# Shaping a minibinder for a Streptomyces enzyme

The target is a putative gamma-glutamylcyclotransferase from Streptomyces.

Target sequence: MLHRSTASPATAVAGPDRLAANPDVLFVYGTLQFPEVLEALLGLIPDSVPATARGWRAAALANRVYPGLVAADDTATGLLLTDLSPEEWRVLDTFEDDWYDLRRLHLASGGHGWAYVWPGDEVLPGNWDAEAFRSRHLSAYAARCARITTRDDARVS

Starting binder: SKKEMMERLIEILSEAVIEMDEIESRVKFMEEIFEGVREVLKGYVSGVYVKDGKAYVSYEGVDVVFSLNSSFEFFNLHFYLVDILYDVLEQ

Co-folded model of the target and the binder:
């Protein structure tokens, strides 16, 4: 009798444990590319290197200020965050929309990255406009991120 | 002026995204915001209103609904309205 799967938490309130696969490096293509957001969430700006993922696009999403990574005949440009601690992984994963799946991708470099991919509907035909986000929303978005993290720290500690 | 009112709404929406945990506060806030939105976006939005804890926005033939009981949806509603305001200001 195979019962290992019965130990998985019920997912009625939360999705699957996205960190159960022990991801190691994070490919970021949206709001986590901005140092202001990373500093607000983590209290530091992690080391990063440029990276691209062929066969993907950072799509604009209906009703969300942030993008979704979806399969496409395109190339998604972003950063690879290579030195995240387990606690930093947890903070970022808690921040990410529950609708995202965490998936291991092949990168153009020949290496890999784990990325939050969008499995859902309401993907717009256009790609997410990072410069519009920077000019219109970044300051308020980062301030919200900092406030969420402060509340979580007080609650956990 | 209309332009000054739109710029003021952008400031208010951007600052308010930081605070408000209770649905009653969010409803009251959005009712006040939508009064301003109806004034400055007359001719652009076909309807904005709050009903049963949800905010409804009709803009350029697209109807969007945000649950004010969801922090993520309330968060995104602010940025959605800010985008509409910027789009109109650029015309």
């Amino acid at each position: 009798m195979l019962h290992r799967s019965t130990a998985s938490p019920a997912t009625a309130v939360a999705g699957p444990d996205r960190l159960a696969a022990n991801p190691d490096v994070l490919f970021v293509y949206g709001t986590l590319q901005f140092p202001e957001v990373l500093e607000a969430l983590l209290g530091l700006i992690p080391d990063s290197v440029p990276a691209t993922a062929r066969g993907w696009r950072a799509a604009a999403l209906a009703n969300r200020v942030y993008p979704g990574l979806v399969a496409a005949d395109d190339t998604a440009t972003g950063l690879l965050l290579t030195d995240l601690s387990p606690e930093e992984w947890r903070v970022l994963d808690t921040f990410e929309d529950d609708w995202y799946d965490l998936r291991r991708l092949h990168l153009a470099s020949g290496g890999h990255g784990w990325a939050y991919v969008w499995p859902g509907d309401e993907v717009l035909p256009g790609n997410w406009d990072a410069e519009a986000f920077r000019s219109r929303h970044l300051s308020a978005y980062a301030a919200r991120c900092a406030r969420i993290t402060t509340r979580d720290d007080a609650r956990v500690s | 002026s209309k332009k000054e009112m739109m710029e003021r709404l952008i400031e208010i929406l951007s600052e308010a995204v930081i605070e408000m945990d209770e649905i009653e506060s969010r409803v009251k806030f959005m009712e006040e915001i939508f009064e301003g939105v109806r004034e400055v976006l007359k001719g652009y939005v076909s309807g904005v209103y709050v009903k049963d804890g949800k905010a409804y926005v009709s803009y350029e033939g697209v109807d969007v609904v945000f649950s004010l009981n969801s922090s993520f949806e309330f968060f995104n509603l602010h940025f959605y309205l800010v985008d509409i305001l910027y789009d109109v200001l650029e015309q």

Every structure and binding outcome here is a computed prediction, with no measurement behind it.

## Helix 3 and the target's N63–Y66 loop

Problem: The binder's S14, in helix 1, grazes the target's A140. Its N76, in helix 3, rests against target R64 and hydrogen-bonds to the V65 backbone. Does S14W/N76E bind more tightly than its parent, the starting design?

Solution: No, predicted binding is far weaker. W14 lies against target S139 and A140, E76 keeps the hydrogen bond but loses R64, and the binder shifts. Either the bulk or the charge could be responsible.

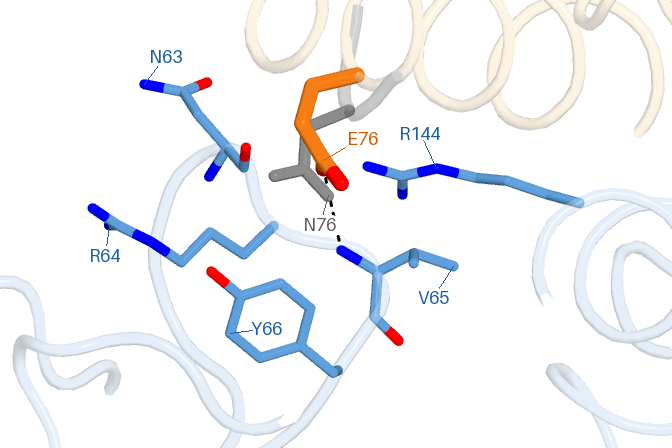
N76E near target R64 and V65, with the old side chain gray, the new one orange and target residues blue. The close-ups each come from a single predicted structure, whose polar contacts are dashed; only those that persist from model to model count as bonds in the text.

Problem: In helix 3, F75 sits against the target's Y141 and R144, and N76 holds its R64 and V65. Does F75Q/N76W give the target a stronger partner?

Solution: No, a weaker one is predicted. Q75 keeps only target R144, while W76 meets N63 and R64 without the backbone hydrogen bond. Losing that bond, the aromatic contact with Y141, or both may explain the drop.

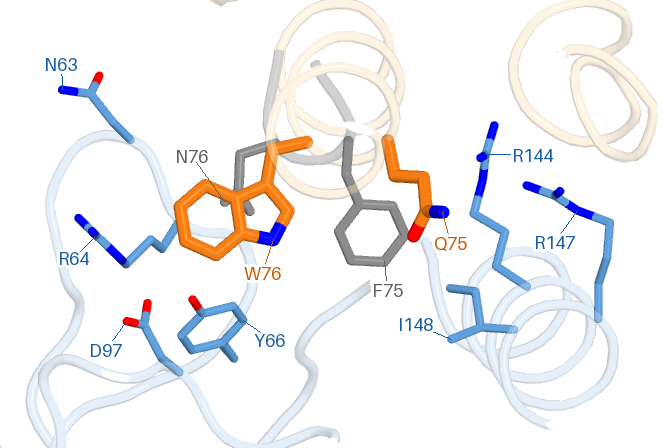
F75Q/N76W with target N63, R64, Y66 and R144.

Problem: Further along helix 3, F79 touches the target's V65, H137, A140 and Y141, while Y80 has no stable partner. Would F79L/Y80I bind less well than the parent?

Solution: No, it is predicted to bind better, and it becomes the parent. L79 keeps target V65 and H137, and I80 reaches N63. The binder's S71 gains a hydrogen bond to target R144, and its F75 now meets A140. Smaller aliphatic side chains may let the helix settle better, though neither mutation can take the credit alone.

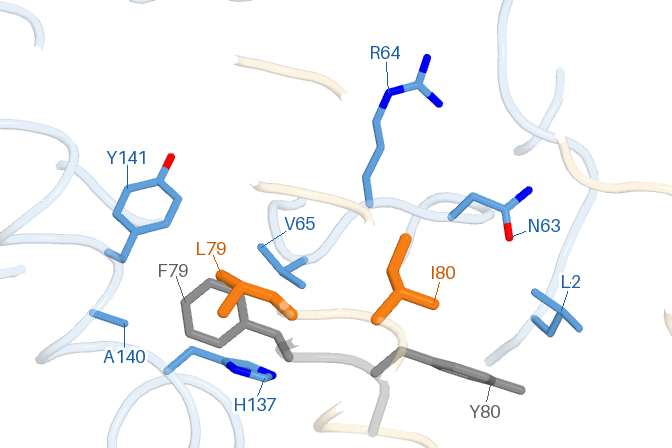
F79L/Y80I with target N63, V65, H137 and Y141.

Problem: The binder's loop residue Y44 makes no lasting target contact, and I80 leans on target N63. Does Y44K/I80Y bind more tightly than the new parent?

Solution: No, computed binding is weaker. K44 finds no partner, Y80 only brushes N63, and the binder moves. Tyrosine may fit this spot less well than isoleucine, but Y44K could also contribute.

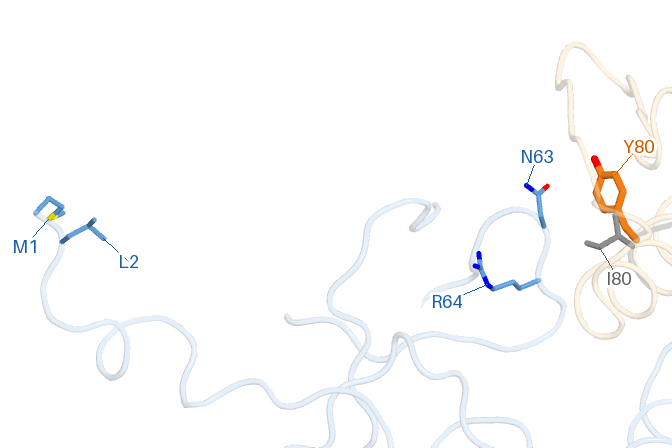
I80Y beside target N63 and R64.

## In and around the helix 3 contact face

Problem: The binder's E73, early in helix 3, has no consistent contact with the target. Does E73R make a stronger partner?

Solution: No, a far weaker one is predicted, with no reliable bound arrangement. The contacts do not explain this. One possibility is that replacing a negative charge with a positive one is unfavorable near such an arginine-rich site.

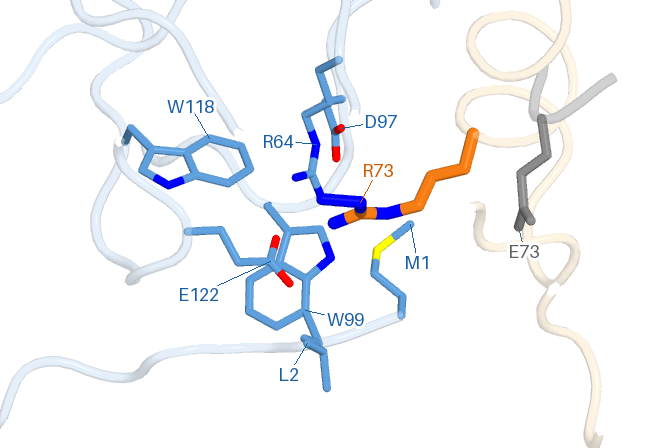
E73R with target R64, D97 and W99.

Problem: In helix 3, F75 now touches the target's A140, Y141 and R144, and V82 touches its H137. Would F75N/V82A bind less well?

Solution: Yes, far less well by prediction, and the binder cannot be placed with confidence. Both mutations remove nonpolar surface that probably helps cover the target's helical patch.

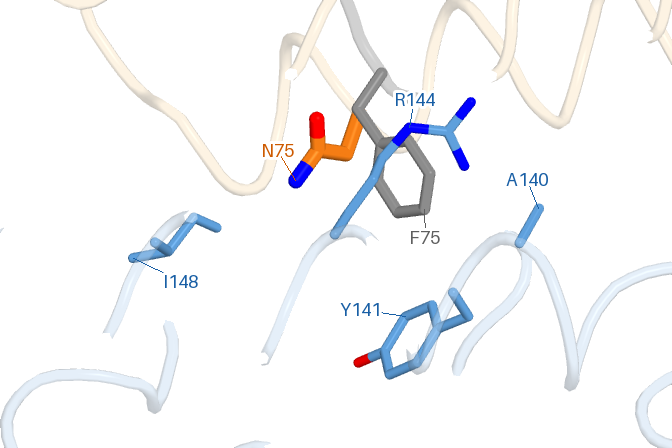
F75N with target A140, Y141 and R144.

Problem: The binder's S70 lies in the loop before helix 3, without a regular target partner. Does S70L bind more tightly?

Solution: No, modelled binding is much weaker. L70 has no partner either, so the contacts offer no explanation. A small polar residue may simply suit this loop's shape.

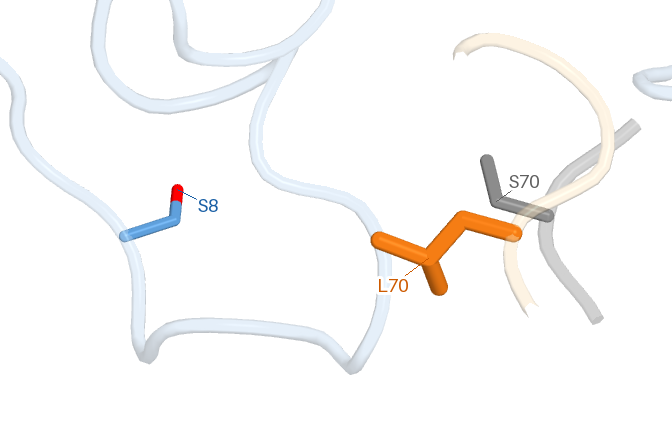
S70L with target S8.

Problem: E19 in helix 1 skims the target's R151, while E73 in helix 3 holds nothing on the target. Does E19R/E73Y offer a stronger partner?

Solution: No, a much weaker one is expected, and its placement is uncertain. Removing two acids and adding an arginine plausibly reduces attraction to the basic site, which would agree with E73R.

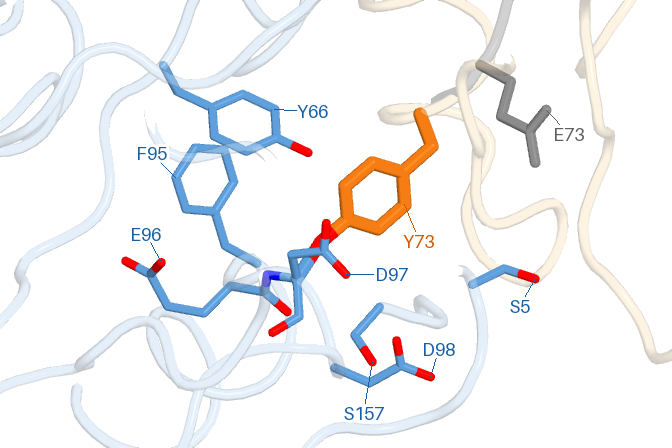
E73Y with target Y66, F95 and D97.

Problem: In helix 1, the V17 backbone hydrogen-bonds to target R147. In helix 3, D83 forms a salt bridge with target R136 and rests against H137, hydrogen-bonding to it. Would V17I/D83S bind less well?

Solution: Yes, predicted binding falls sharply. I17 has no firm contact, and S83 only grazes target V65, R136 and H137. The binder shifts, and its S71 loses the bond to target R144. Serine probably lacks the charge and reach to replace aspartate, although V17I may share the blame.

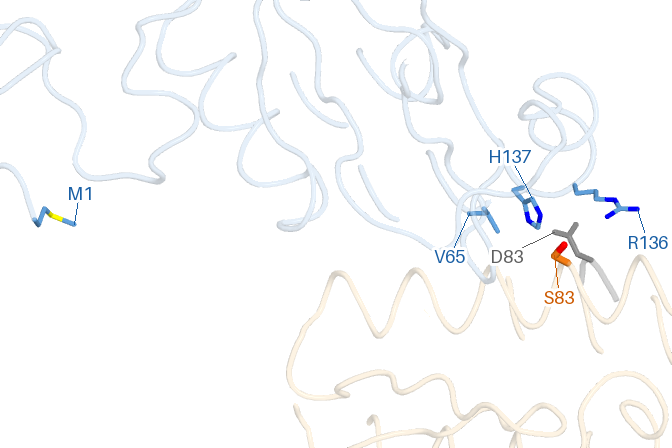
D83S with target V65, R136 and H137.

## Strand 3 and the loop after helix 1

Problem: The binder's V64, on strand 3, lies against the target's L2 and N63. Does V64E bind more tightly?

Solution: No, it is predicted to bind more weakly. E64 keeps target N63 and adds a hydrogen bond to it, but loses L2. The binder's S71 also lets go of target R144, and its F75 of A140. The new bond may not repay these losses and the cost of partly burying a charge.

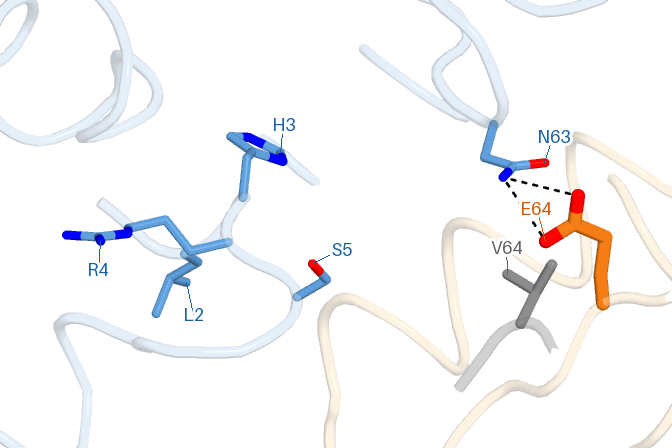
V64E with target L2, R4 and N63.

Problem: The binder's S25 sits in the loop after helix 1 and makes no persistent target contact. Does S25D give the target a stronger partner?

Solution: Yes, a stronger one is predicted, and S25D is carried forward. D25 has no steady partner either, but the binder repositions. Its I18 now touches target A140 and makes a backbone hydrogen bond to R144, which the binder's M20 also meets. Meanwhile, binder S71 and F75 lose target R144 and A140, respectively. The effect seems indirect, perhaps through loop shape or longer-range attraction.

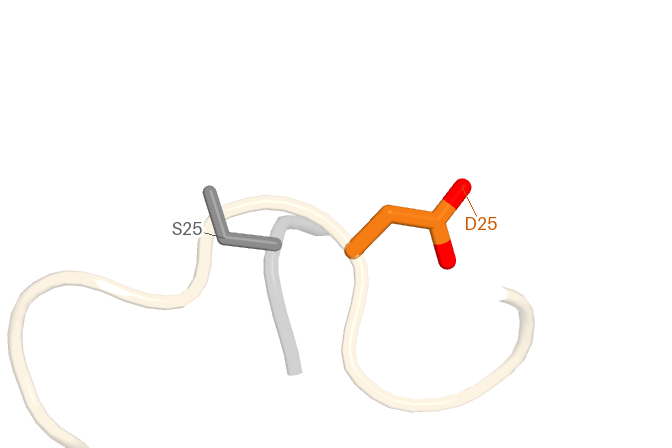
S25D, with no target residue near enough to draw.

## Along helix 3, from target D97 to R136

Problem: In this parent, I80 in helix 3 nestles against the target's N63 and R64. Would I80Y alone bind less well?

Solution: Yes, it is expected to bind less well. Y80 just brushes target N63 and loses R64. This variant isolates position 80 and suggests that a compact branched side chain fits the target's loop better than a long, flat ring.

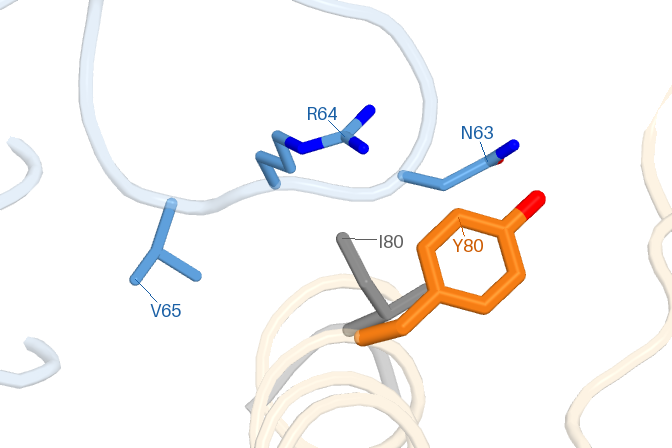
I80Y with target N63, R64 and V65.

Problem: The binder's D83 holds target R136 through a salt bridge and a backbone hydrogen bond, and both touches and hydrogen-bonds to H137. Does D83E bind more tightly?

Solution: No, predicted binding is essentially unchanged, and the parent keeps D83. E83 preserves the salt bridge to R136 and the hydrogen bond to H137. Read alongside V17I/D83S, this suggests that the carboxylate matters more than the exact side-chain length.

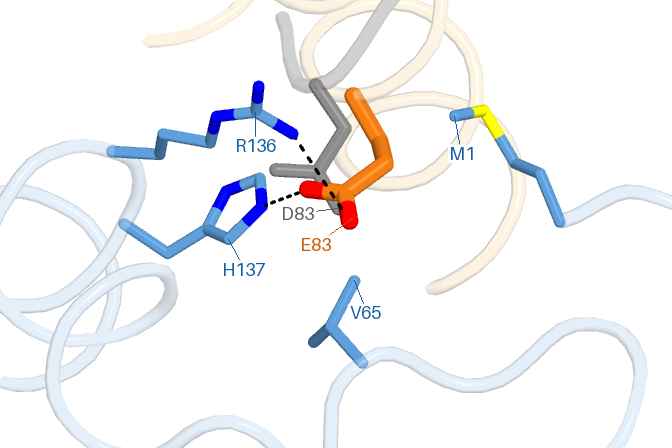
D83E with target R136 and H137.

Problem: The binder's F75 rests on target Y141 and R144, while its N76 now only skims target N63, R64 and Y66. Does F75Y/N76I make a stronger partner?

Solution: No, the prediction is a far weaker one. Y75 keeps both contacts and I76 meets target R64, but the binder's I18 loses its hold on target A140 and R144. The added hydroxyl or the branched nonpolar side chain may disturb how the whole binder sits.

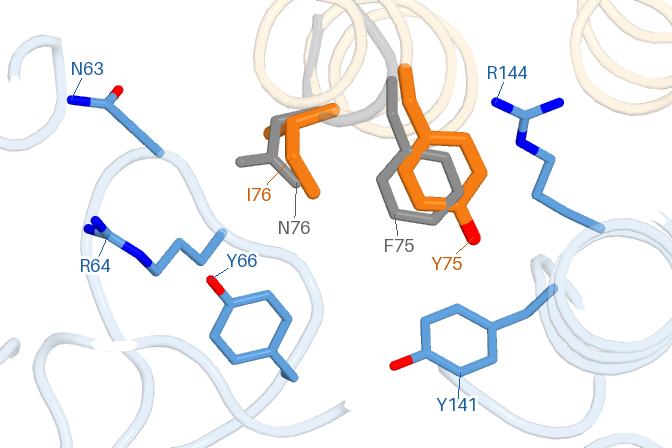
F75Y/N76I with target R64, Y66, Y141 and R144.

Problem: I18 in helix 1 covers target A140 and A143, and its backbone bonds to R144. I80 in helix 3 covers target N63 and R64. Would I18R/I80N bind less well?

Solution: Yes, computed binding is far poorer, and no trustworthy pose emerges. Two nonpolar contact residues become polar at once, and the new arginine may also be repelled by the target's own.

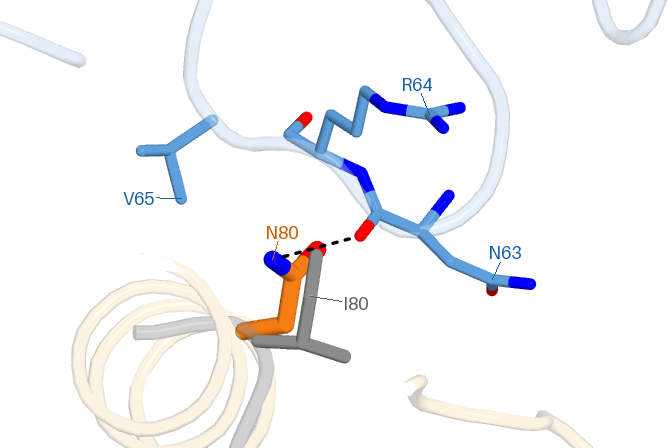
I80N with target N63, R64 and V65.

Problem: Near opposite ends of helix 3, F72 touches target Y66 and D97, and D87 forms a salt bridge with target R136. Does F72M/D87P bind more tightly?

Solution: No, predicted binding is much weaker, with no dependable placement. Proline cannot form the salt bridge and tends to break helices, while methionine gives up an aromatic ring. Either could be costly.

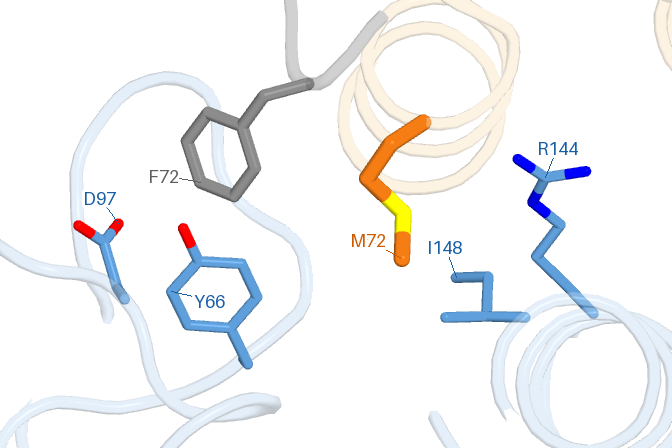
F72M, laid onto the parent's pose, with target Y66 and D97.

## Helix 2 and strand 3

Problem: The binder's V27, in helix 2, has no stable target contact, and V64 on strand 3 touches target N63. Does V27E/V64H give the target a stronger partner?

Solution: Yes, a stronger one is predicted, and both mutations are kept. E27 has no direct partner, H64 hydrogen-bonds to target N63, and the binder's I80 gains target V65. V64E also bonded to N63 yet fared worse, so that bond alone is an unlikely explanation. Histidine may supply it without burying a charge, or V27E may help from a distance.

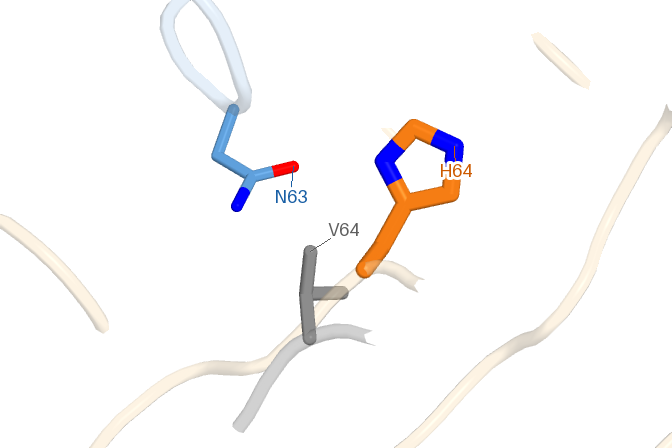
V64H beside target N63.

## What the target wants

The best design overall carries S25D/V27E/V64H/F79L/Y80I. It is predicted to bind far better than the start, with a confidently modelled interface.

Final binder: SKKEMMERLIEILSEAVIEMDEIEDREKFMEEIFEGVREVLKGYVSGVYVKDGKAYVSYEGVDHVFSLNSSFEFFNLHLILVDILYDVLEQ

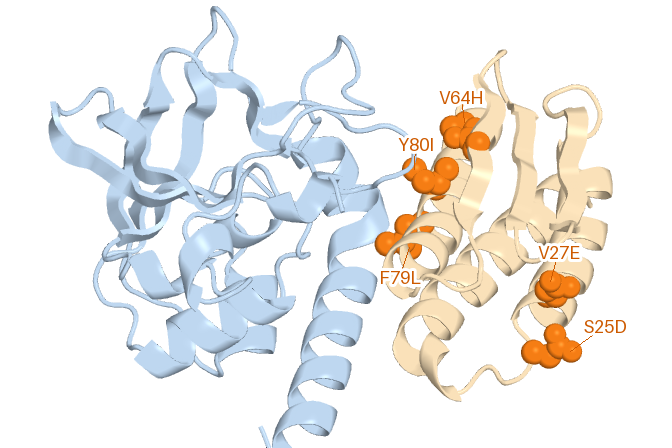
The final complex, with the target pale blue, the binder pale orange and side chains that differ from the start as orange spheres.

The predictions favor a nonpolar face on helix 3, flanked by acids. On that face, they favor phenylalanine at 75 against target Y141 and R144, leucine at 79 and valine at 82 against target H137, and isoleucine at 80 against the target's N63–V65 stretch. Helix 1 adds I18 over target A140 and A143. Of these preferences, only the one at 80 is isolated by a single mutation.

The target's loop also takes hydrogen bonds from the binder's N76 and H64. Its arginines pair with binder acids: R136 with D83, D87 and E90, R147 with E19, and R144 and R151 with D21. Either aspartate or glutamate serves at 83. Off the contact face, the predictions favor aspartate at 25 and keeping serine at 70 and glutamate at 73.

They disfavor variants that trade acids for arginine, replace F75 or N76, put tyrosine at 80 or glutamate at 64, or bring proline into helix 3, though several of these warnings rest on paired mutations.